The starting design is a 71-residue minibinder that lays two of its helices against a largely helical surface of its target, a diguanylate cyclase from Paenibacillus sp. CAA11.

Target sequence: MCSLRKKHEETYAHCVRVAMLAEKLADQIELSEKEKKSLMRGCFLHDIGKIMIPTEILDHKGKLNDTQWKIMKLHPVLGSEIVGAHPGIEEEIVLTVLHHHERWDGMGYPYNLRGEEIPFFSRVCAVVDAFDSMLSDRPYKKRKTIEDAKAELKKGMASQFDASLVDIFLDMPNEVLDIY

Starting design: MISFKDLLDNPDSPFLIIFILLLYFEAAKKNGDKEAIKELKDFLRKALSNMPPKQRKLNIKVIRLFFPDFE

In silico complex, binder last:
């Protein structure tokens, strides 16, 4: 019970930071104020589907087995259904949530979208989500420095991530990215 | 669908509740559910008051993405 509450608090805090990082990346791109707000909403909501994941999987310590991993992989679909059921949420936000785990190389989920088939906001979300995950303190894992996290993003260019978005992200000063 | 009263009375995951409530804000305003809006605002203010000032500022910014008039 206490461990599950801490996991939900960590998920929420992560989503807040991902939305803030998305704004910073969007400031380097020609997006309208409306588009920037939609991106930030999608990035904030990206992990909401985890509320439907069984607690024993969500709070699991160590590696998930193949069955648990298949269930965890449902959270983008589950999240998109939650978000899509609400009036006033644009389709673009629903797609951001649905596709935030697609990979540029087509090896992601849930639909193995490749390259520019992946919605643009989902490609942004993937970069900032990965960056925040590397800088966050986690049980059993020491967080990386900003420079180490940038180096890991660079390794993922054109495989996990849209390389043009990583290039833009890497050019931002560390001071701008330090919301930790 | 989870009722607002059940959601607000559950102390186990207040931040998870914020996820859901922010999603429903515009619908509650549109339906004219003034009691739900009031309870939601009161809950958010209480949750924010329990945060360090730096976290509070970030969270207010996120809340205003969905509820621009939030004070």
């Amino acid at each position: 019970m206490c461990s599950l509450r801490k996991k939900h608090e960590e998920t929420y805090a992560h989503c807040v930071r991902v939305a803030m990082l998305a704004e910073k990346l969007a400031d380097q791109i020609e997006l309208s104020e409306k588009e920037k707000k939609s991106l930030m909403r999608g990035c904030f909501l990206h992990d909401i589907g985890k509320i439907m994941i069984p607690t024993e999987i969500l709070d699991h310590k160590g590696k998930l087995n193949d069955t648990q991993w298949k269930i965890m992989k449902l959270h983008p679909v589950l999240g998109s259904e939650i978000v899509g059921a609400h009036p006033g949420i644009e389709e673009e936000i629903v797609l951001t949530v649905l596709h935030h785990h697609e990979r540029w190389d087509g090896m992601g989920y849930p639909y193995n979208l490749r390259g520019e088939e992946i919605p643009f906001f989902s490609r942004v979300c993937a970069v900032v989500d990965a960056f925040d995950s590397m800088l966050s303190d986690r049980p059993y894992k020491k967080r990386k420095t900003i420079e180490d996290a940038k180096a890991e993003l660079k390794k993922g260019m054109a495989s996990q991530f849209d390389a043009s978005l990583v290039d833009i992200f890497l050019d931002m000063p560390n001071e701008v990215l330090d919301i930790y | 669908m989870i009722s607002f009263k059940d959601l607000l009375d559950n102390p186990d995951s207040p931040f998870l509740i914020i996820f859901i409530l922010l999603l429903y804000f515009e619908a509650a305003k549109k339906n004219g559910d003034k009691e739900a809006i009031k309870e939601l605002k009161d809950f958010l203010r209480k949750a924010l008051s329990n945060m360090p000032p730096k976290q509070r500022k970030l969270n207010i910014k996120v809340i205003r993405l969905f509820f621009p008039d939030f004070e």

On binder helix 2, Phe19 sits among target Tyr12, Cys15, Phe44 and Ile48, while Leu23 meets target Leu45, Val83, His86 and Ile89. On helix 4, Asn59 hydrogen-bonds to target Tyr12, Lys61 forms a salt bridge with target Glu23, and Phe66 rests on target Arg41, Phe44 and Leu45.

All structures and binding outcomes here are computer predictions, not measurements. Each variant makes replacements in the parent sequence, meaning the best binder so far.

## Variant 1

What happens when Phe19Met puts a flexible side chain in place of an aromatic ring on helix 2?

Result: The predicted effect is positive, and Met19 enters the parent sequence. It keeps the ring's contacts with target Tyr12, Cys15, Phe44 and Ile48 and adds Leu45. Binder Lys54 and Leu65 also reach target Ile179 and Lys37, respectively. Methionine is still hydrophobic, and its flexibility may let it fit this pocket better.

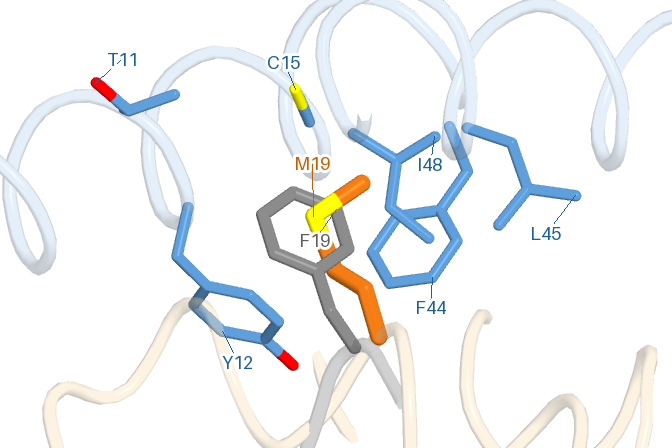
Phe19Met beside target Tyr12, Phe44, Leu45 and Ile48, with the old side chain gray, the new one orange and target residues blue. These views use one predicted model apiece and draw its polar contacts as dashes; the text counts only contacts that most of the models share.

## Variant 2

Does it matter if Gln55Leu makes a polar position on helix 4 hydrophobic?

Result: The variant ranks lower and is set aside. Neither side chain touches the target consistently, but binder Met19 loses target Leu45, and binder Lys54 loses target Ile179 and a hydrogen bond to the backbone of target Tyr180. The cost therefore seems indirect.

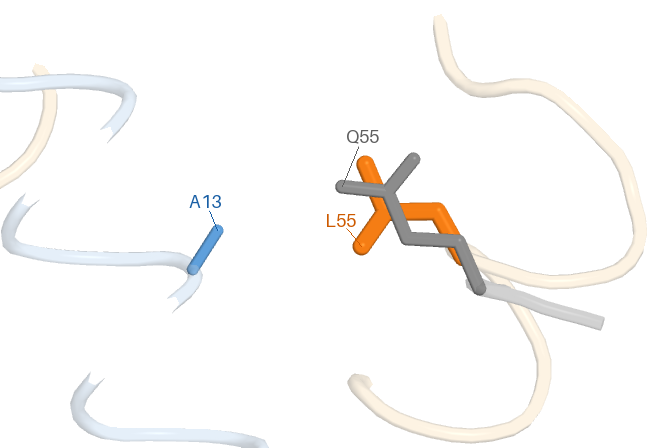
Gln55Leu, shown with target Ala13.

## Variant 3

How does the interface respond to the positive charge of Met19Lys?

Result: The modelled interaction gets much weaker, so Met19 stays. Lysine gives up all of methionine's contacts, touching only target Ile51, and the binder shifts on the target. Burying a charge among nonpolar side chains means stripping away its water, which probably keeps lysine out of the pocket.

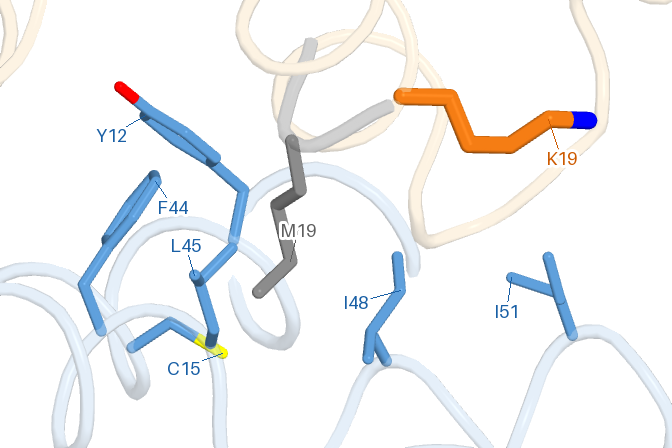
Met19Lys with target Tyr12, Phe44, Ile48 and Ile51.

## Variant 4

What do the chemically modest replacements Ile20Leu + Asn59Thr + Glu71Gln do together?

Result: They are predicted to impair binding, and none is kept. Position 20 on helix 2 still touches target Ile48, position 59 still hydrogen-bonds to target Tyr12, and terminal position 71 still has no lasting contact. Binder Leu58 even gains target Val16. These contacts do not explain the decline.

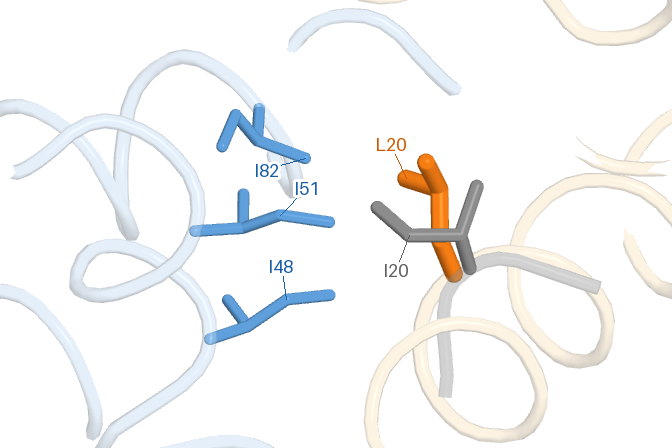
Ile20Leu near target Ile48, Ile51 and Ile82.

## Variant 5

What follows when Pro14Glu + Tyr24Arg + Leu65Phe adds two charges to helix 2 and a ring to helix 4?

Result: By the model, this variant is far less likely to bind, and it is dropped. In the parent sequence, Pro14 has no steady partner, Tyr24 leans on target His86, and Leu65 touches target Lys37 and Met40 while its backbone hydrogen-bonds to target Arg41. The variant cannot be placed reliably on the target, and no single replacement can be blamed.

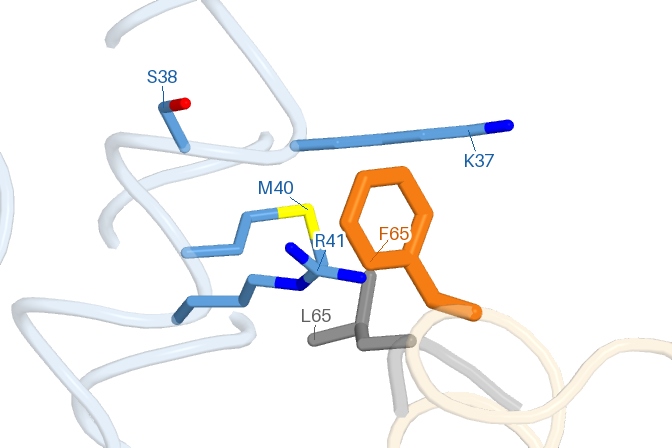
Leu65Phe, with the variant laid onto the parent's pose, near target Lys37, Met40 and Arg41.

## Variant 6

How does Ile2Met + Phe15Gly + Lys30His + Val62Met fare, with changes near the N-terminus and on both contact helices?

Result: It ranks higher and becomes the parent sequence. His30 reaches Pro87 and Gly88 in a target loop, where lysine had no stable contact, and binder Glu26 and Ala27 join it on that loop. The longer Met62 retains target Val16 and Phe44 and adds Ala19. Position 2 stays free of steady contacts.

There are losses too. Gly15 only grazes target Tyr12, whereas phenylalanine covered it and Glu9. Binder Ile18 loosens from target Tyr12, and binder Lys54 leaves the target's C-terminus. The new packing may outweigh all this, but the credit belongs to the set.

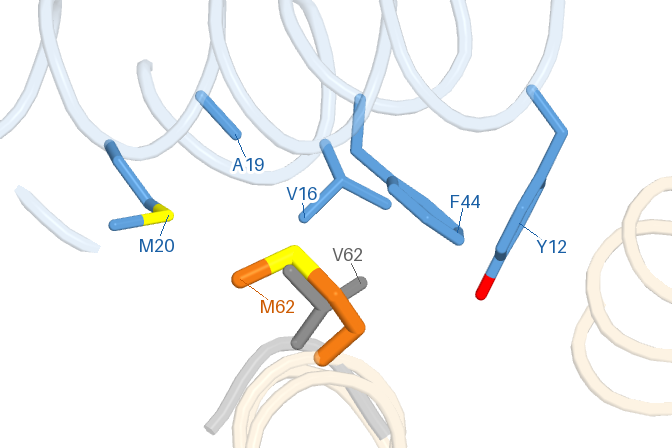
Val62Met among target Val16, Ala19 and Phe44.

## Variant 7

What is the effect of bulkier side chains at three positions, in Gly15Ile + Ile18Phe + Lys61Tyr?

Result: The predicted effect is strongly negative, and the parent sequence stands. Ile15 and Phe18 both press on target Tyr12, which their predecessors only brushed, and Ile15 also meets target Glu9. Tyr61 touches target Met40 but trades the salt bridge to target Glu23 for a hydrogen bond. Binder Asp12 loses target Arg5, and binder Met19 loses target Leu45. Crowding around target Tyr12 or the missing charge pair could be responsible.

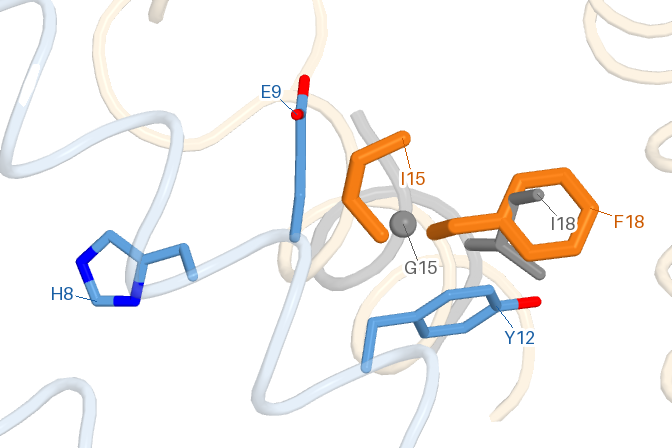
Gly15Ile + Ile18Phe beside target His8, Glu9 and Tyr12.

## Variant 8

What does a ring at position 18 do by itself, as Ile18Tyr?

Result: The modelled interaction gets weaker, and Ile18 remains. Tyrosine lies against target Tyr12, which isoleucine hardly reaches. Binder Leu16 and Ile20 gain target Thr11 and Ile48, respectively, while binder Asp12 again loses target Arg5. A ring here may nudge helix 2 out of its preferred seat, so added contacts need not help.

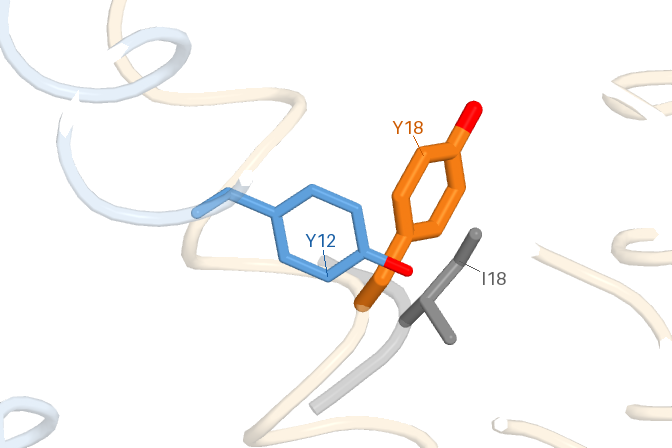
Ile18Tyr next to target Tyr12.

## Variant 9

How does Phe66Glu fare, placing an acid near target Arg41?

Result: It ranks far lower and is discarded. Phenylalanine covers target Arg41, Phe44 and Leu45, whereas the glutamate variant has no dependable placement. Despite the nearby positive charge, this patch appears to need a nonpolar partner.

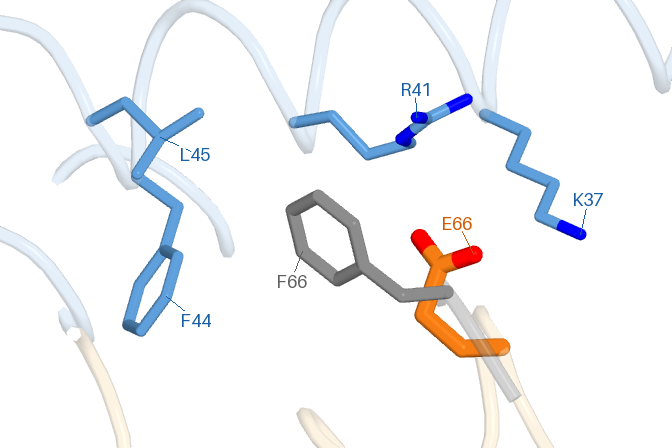
Phe66Glu with target Lys37, Arg41, Phe44 and Leu45.

## Variant 10

What if the ring stays and gains a hydroxyl, through Phe66Tyr?

Result: This is predicted to impair binding severely, so Phe66 is retained. Tyrosine still contacts target Arg41 and Phe44 and adds a hydrogen bond to the Arg41 backbone, but loses target Leu45. Taken with glutamate, this suggests that the site tolerates polar groups poorly, even when they find a partner.

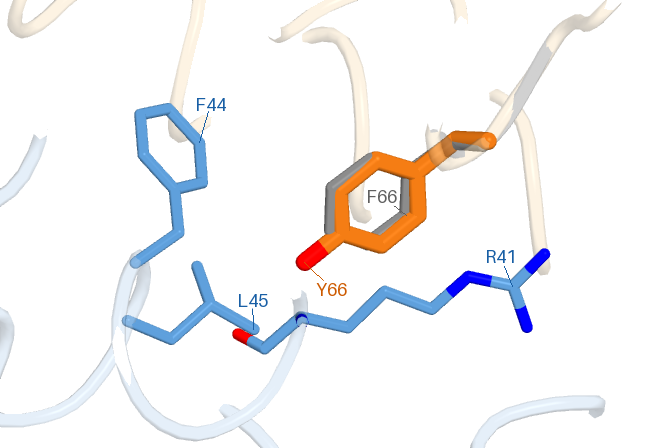
Phe66Tyr against target Arg41, Phe44 and Leu45.

## Variant 11

What comes of Met1Gln + Leu16Ile + Ala27Ser, which alters the N-terminus and two sites on helix 2?

Result: The model makes this variant more likely to bind, and all three replacements carry forward. Ser27 stays against target Pro87 and hydrogen-bonds to target His86, where alanine had a backbone hydrogen bond with Pro87. Ile16 keeps leucine's contacts with target His8 and Ile51, while Gln1 lets go of target Met52.

Binder Asp12 gains a hydrogen bond to target His8, as does the binder's Leu23 backbone to target His86, although contacts from Asp12 to target Arg5 and Met19 to target Leu45 lapse. The new hydrogen bonds plausibly help, but no replacement is tested alone.

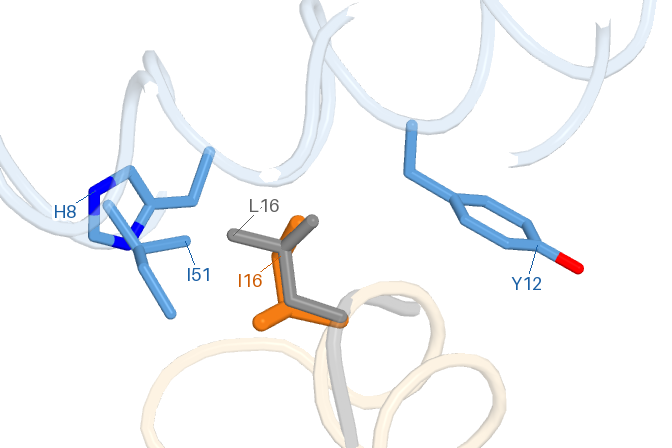
Leu16Ile near target His8, Tyr12 and Ile51.

## Variant 12

What happens when Leu23Ala trims a helix 2 side chain to a methyl group?

Result: The predicted effect is negative, and Leu23 stays. Alanine preserves the packing and backbone hydrogen bond with target His86 but cannot reach target Leu45, Val83 or Ile89. It probably leaves a hydrophobic hollow unfilled.

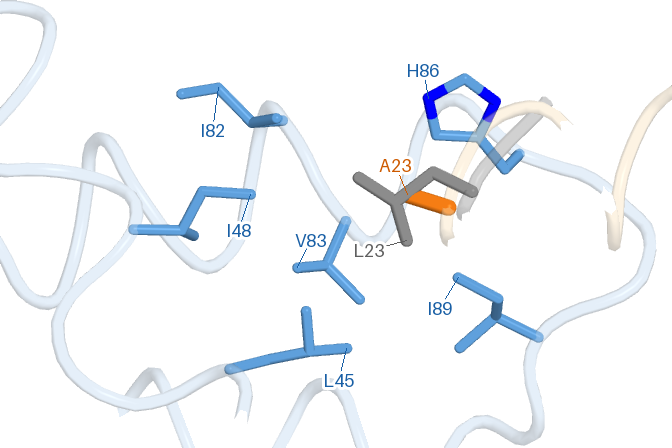
Leu23Ala among target Leu45, Val83, His86 and Ile89.

## Variant 13

How does Asn59Thr behave on its own?

Result: It is predicted to improve binding and joins the parent sequence. Like asparagine, threonine touches and hydrogen-bonds to target Tyr12, so its own contacts do not explain the gain, though nearby binder Met62 picks up target Ala19 again. The same replacement appears in lower-ranking variant 4, with two companions and a different parent. A group's outcome thus cannot be assigned to each member.

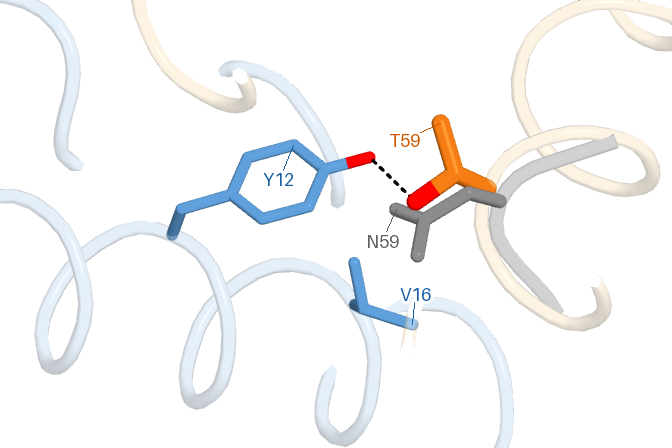
Asn59Thr beside target Tyr12 and Val16.

## Variant 14

What does Asp12Lys + Met19Pro + Leu23Asn + Leu65Tyr do by changing four interface residues at once?

Result: The modelled interaction gets far weaker, and the set is rejected. In the parent sequence, Asp12 bonds to target His8, Met19 and Leu23 fill hydrophobic sites, and Leu65 meets target Met40. No trustworthy arrangement emerges for the variant. Proline may distort helix 2 and asparagine is polar for its site, but the causes cannot be separated.

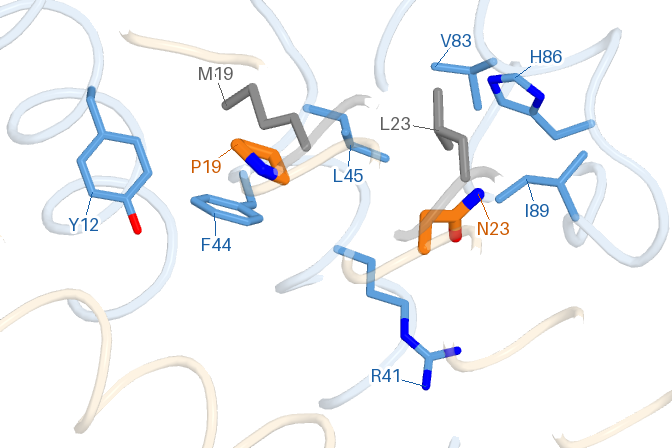
Met19Pro + Leu23Asn with target Tyr12, Phe44, Leu45 and His86.

## Variant 15

Does it matter if Asp12Pro stiffens the loop before helix 2?

Result: The variant ranks about the same, and the parent sequence keeps Asp12. Proline still touches target His8 but loses the hydrogen bond. That bond may contribute little, or a more rigid loop may compensate.

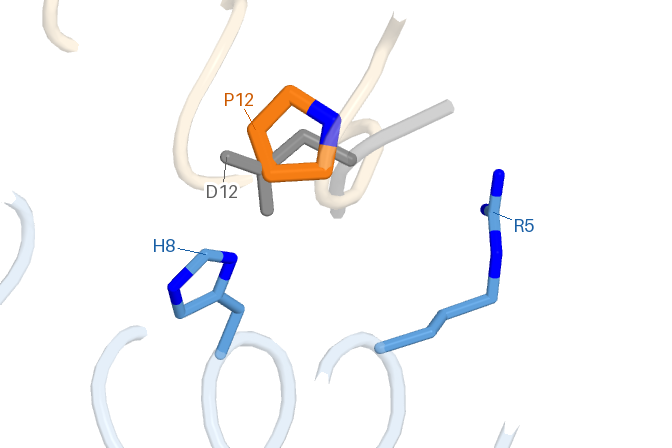
Asp12Pro near target Arg5 and His8.

## Variant 16

How does Leu23Ala fare now that the parent sequence contains Thr59?

Result: It ranks far lower, and leucine is kept. Contacts with target Leu45, Val83 and Ile89 vanish as before. This time binder Asp12 also leaves target His8 for a salt bridge with target Arg5, binder Ser13 loses target Glu9, and binder Ile20 gains target Ile51. This wider rearrangement may account for the larger penalty.

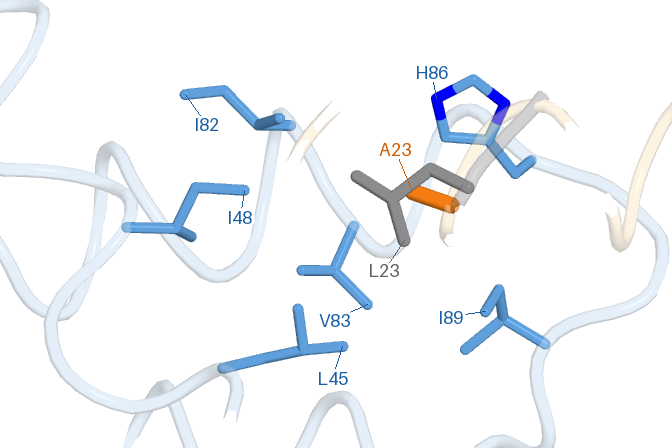
Leu23Ala with target Leu45, Ile48, Val83 and Ile89.

## What this target wants

The best design overall is variant 13, which ranks far higher than the start and has a confidently predicted interface. It carries Met1Gln + Ile2Met + Phe15Gly + Leu16Ile + Phe19Met + Ala27Ser + Lys30His + Asn59Thr + Val62Met.

Final design: QMSFKDLLDNPDSPGIIIMILLLYFESAKHNGDKEAIKELKDFLRKALSNMPPKQRKLTIKMIRLFFPDFE

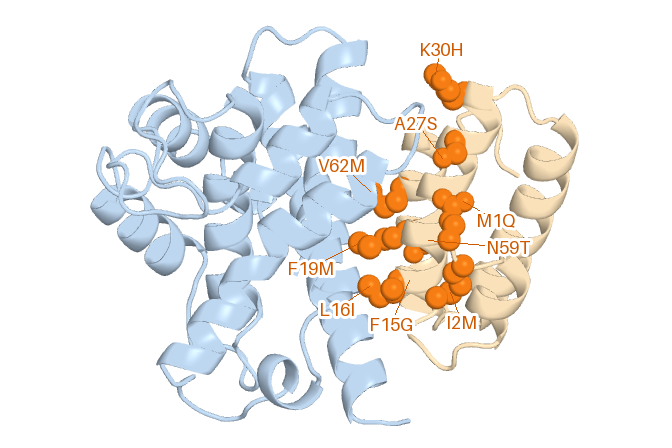
The whole final complex, with the target pale blue, the binder pale orange and side chains that differ from the start as orange spheres.

The predictions favor hydrophobic side chains around target Phe44 and Leu45: flexible methionine at binder position 19, leucine's reach at 23 and an unmodified phenyl ring at 66. They also prefer threonine to asparagine at 59, beside target Tyr12. Support is less direct for binder Met62 near target Ala19, binder Ser27 and His30 along the target's His86 to Gly88 loop, and binder Lys61 opposite target Glu23, since these positions change only in groups.

By the model, a binder should avoid charge at position 19, polar groups at 66, a shortened side chain at 23 and aromatic bulk at 18.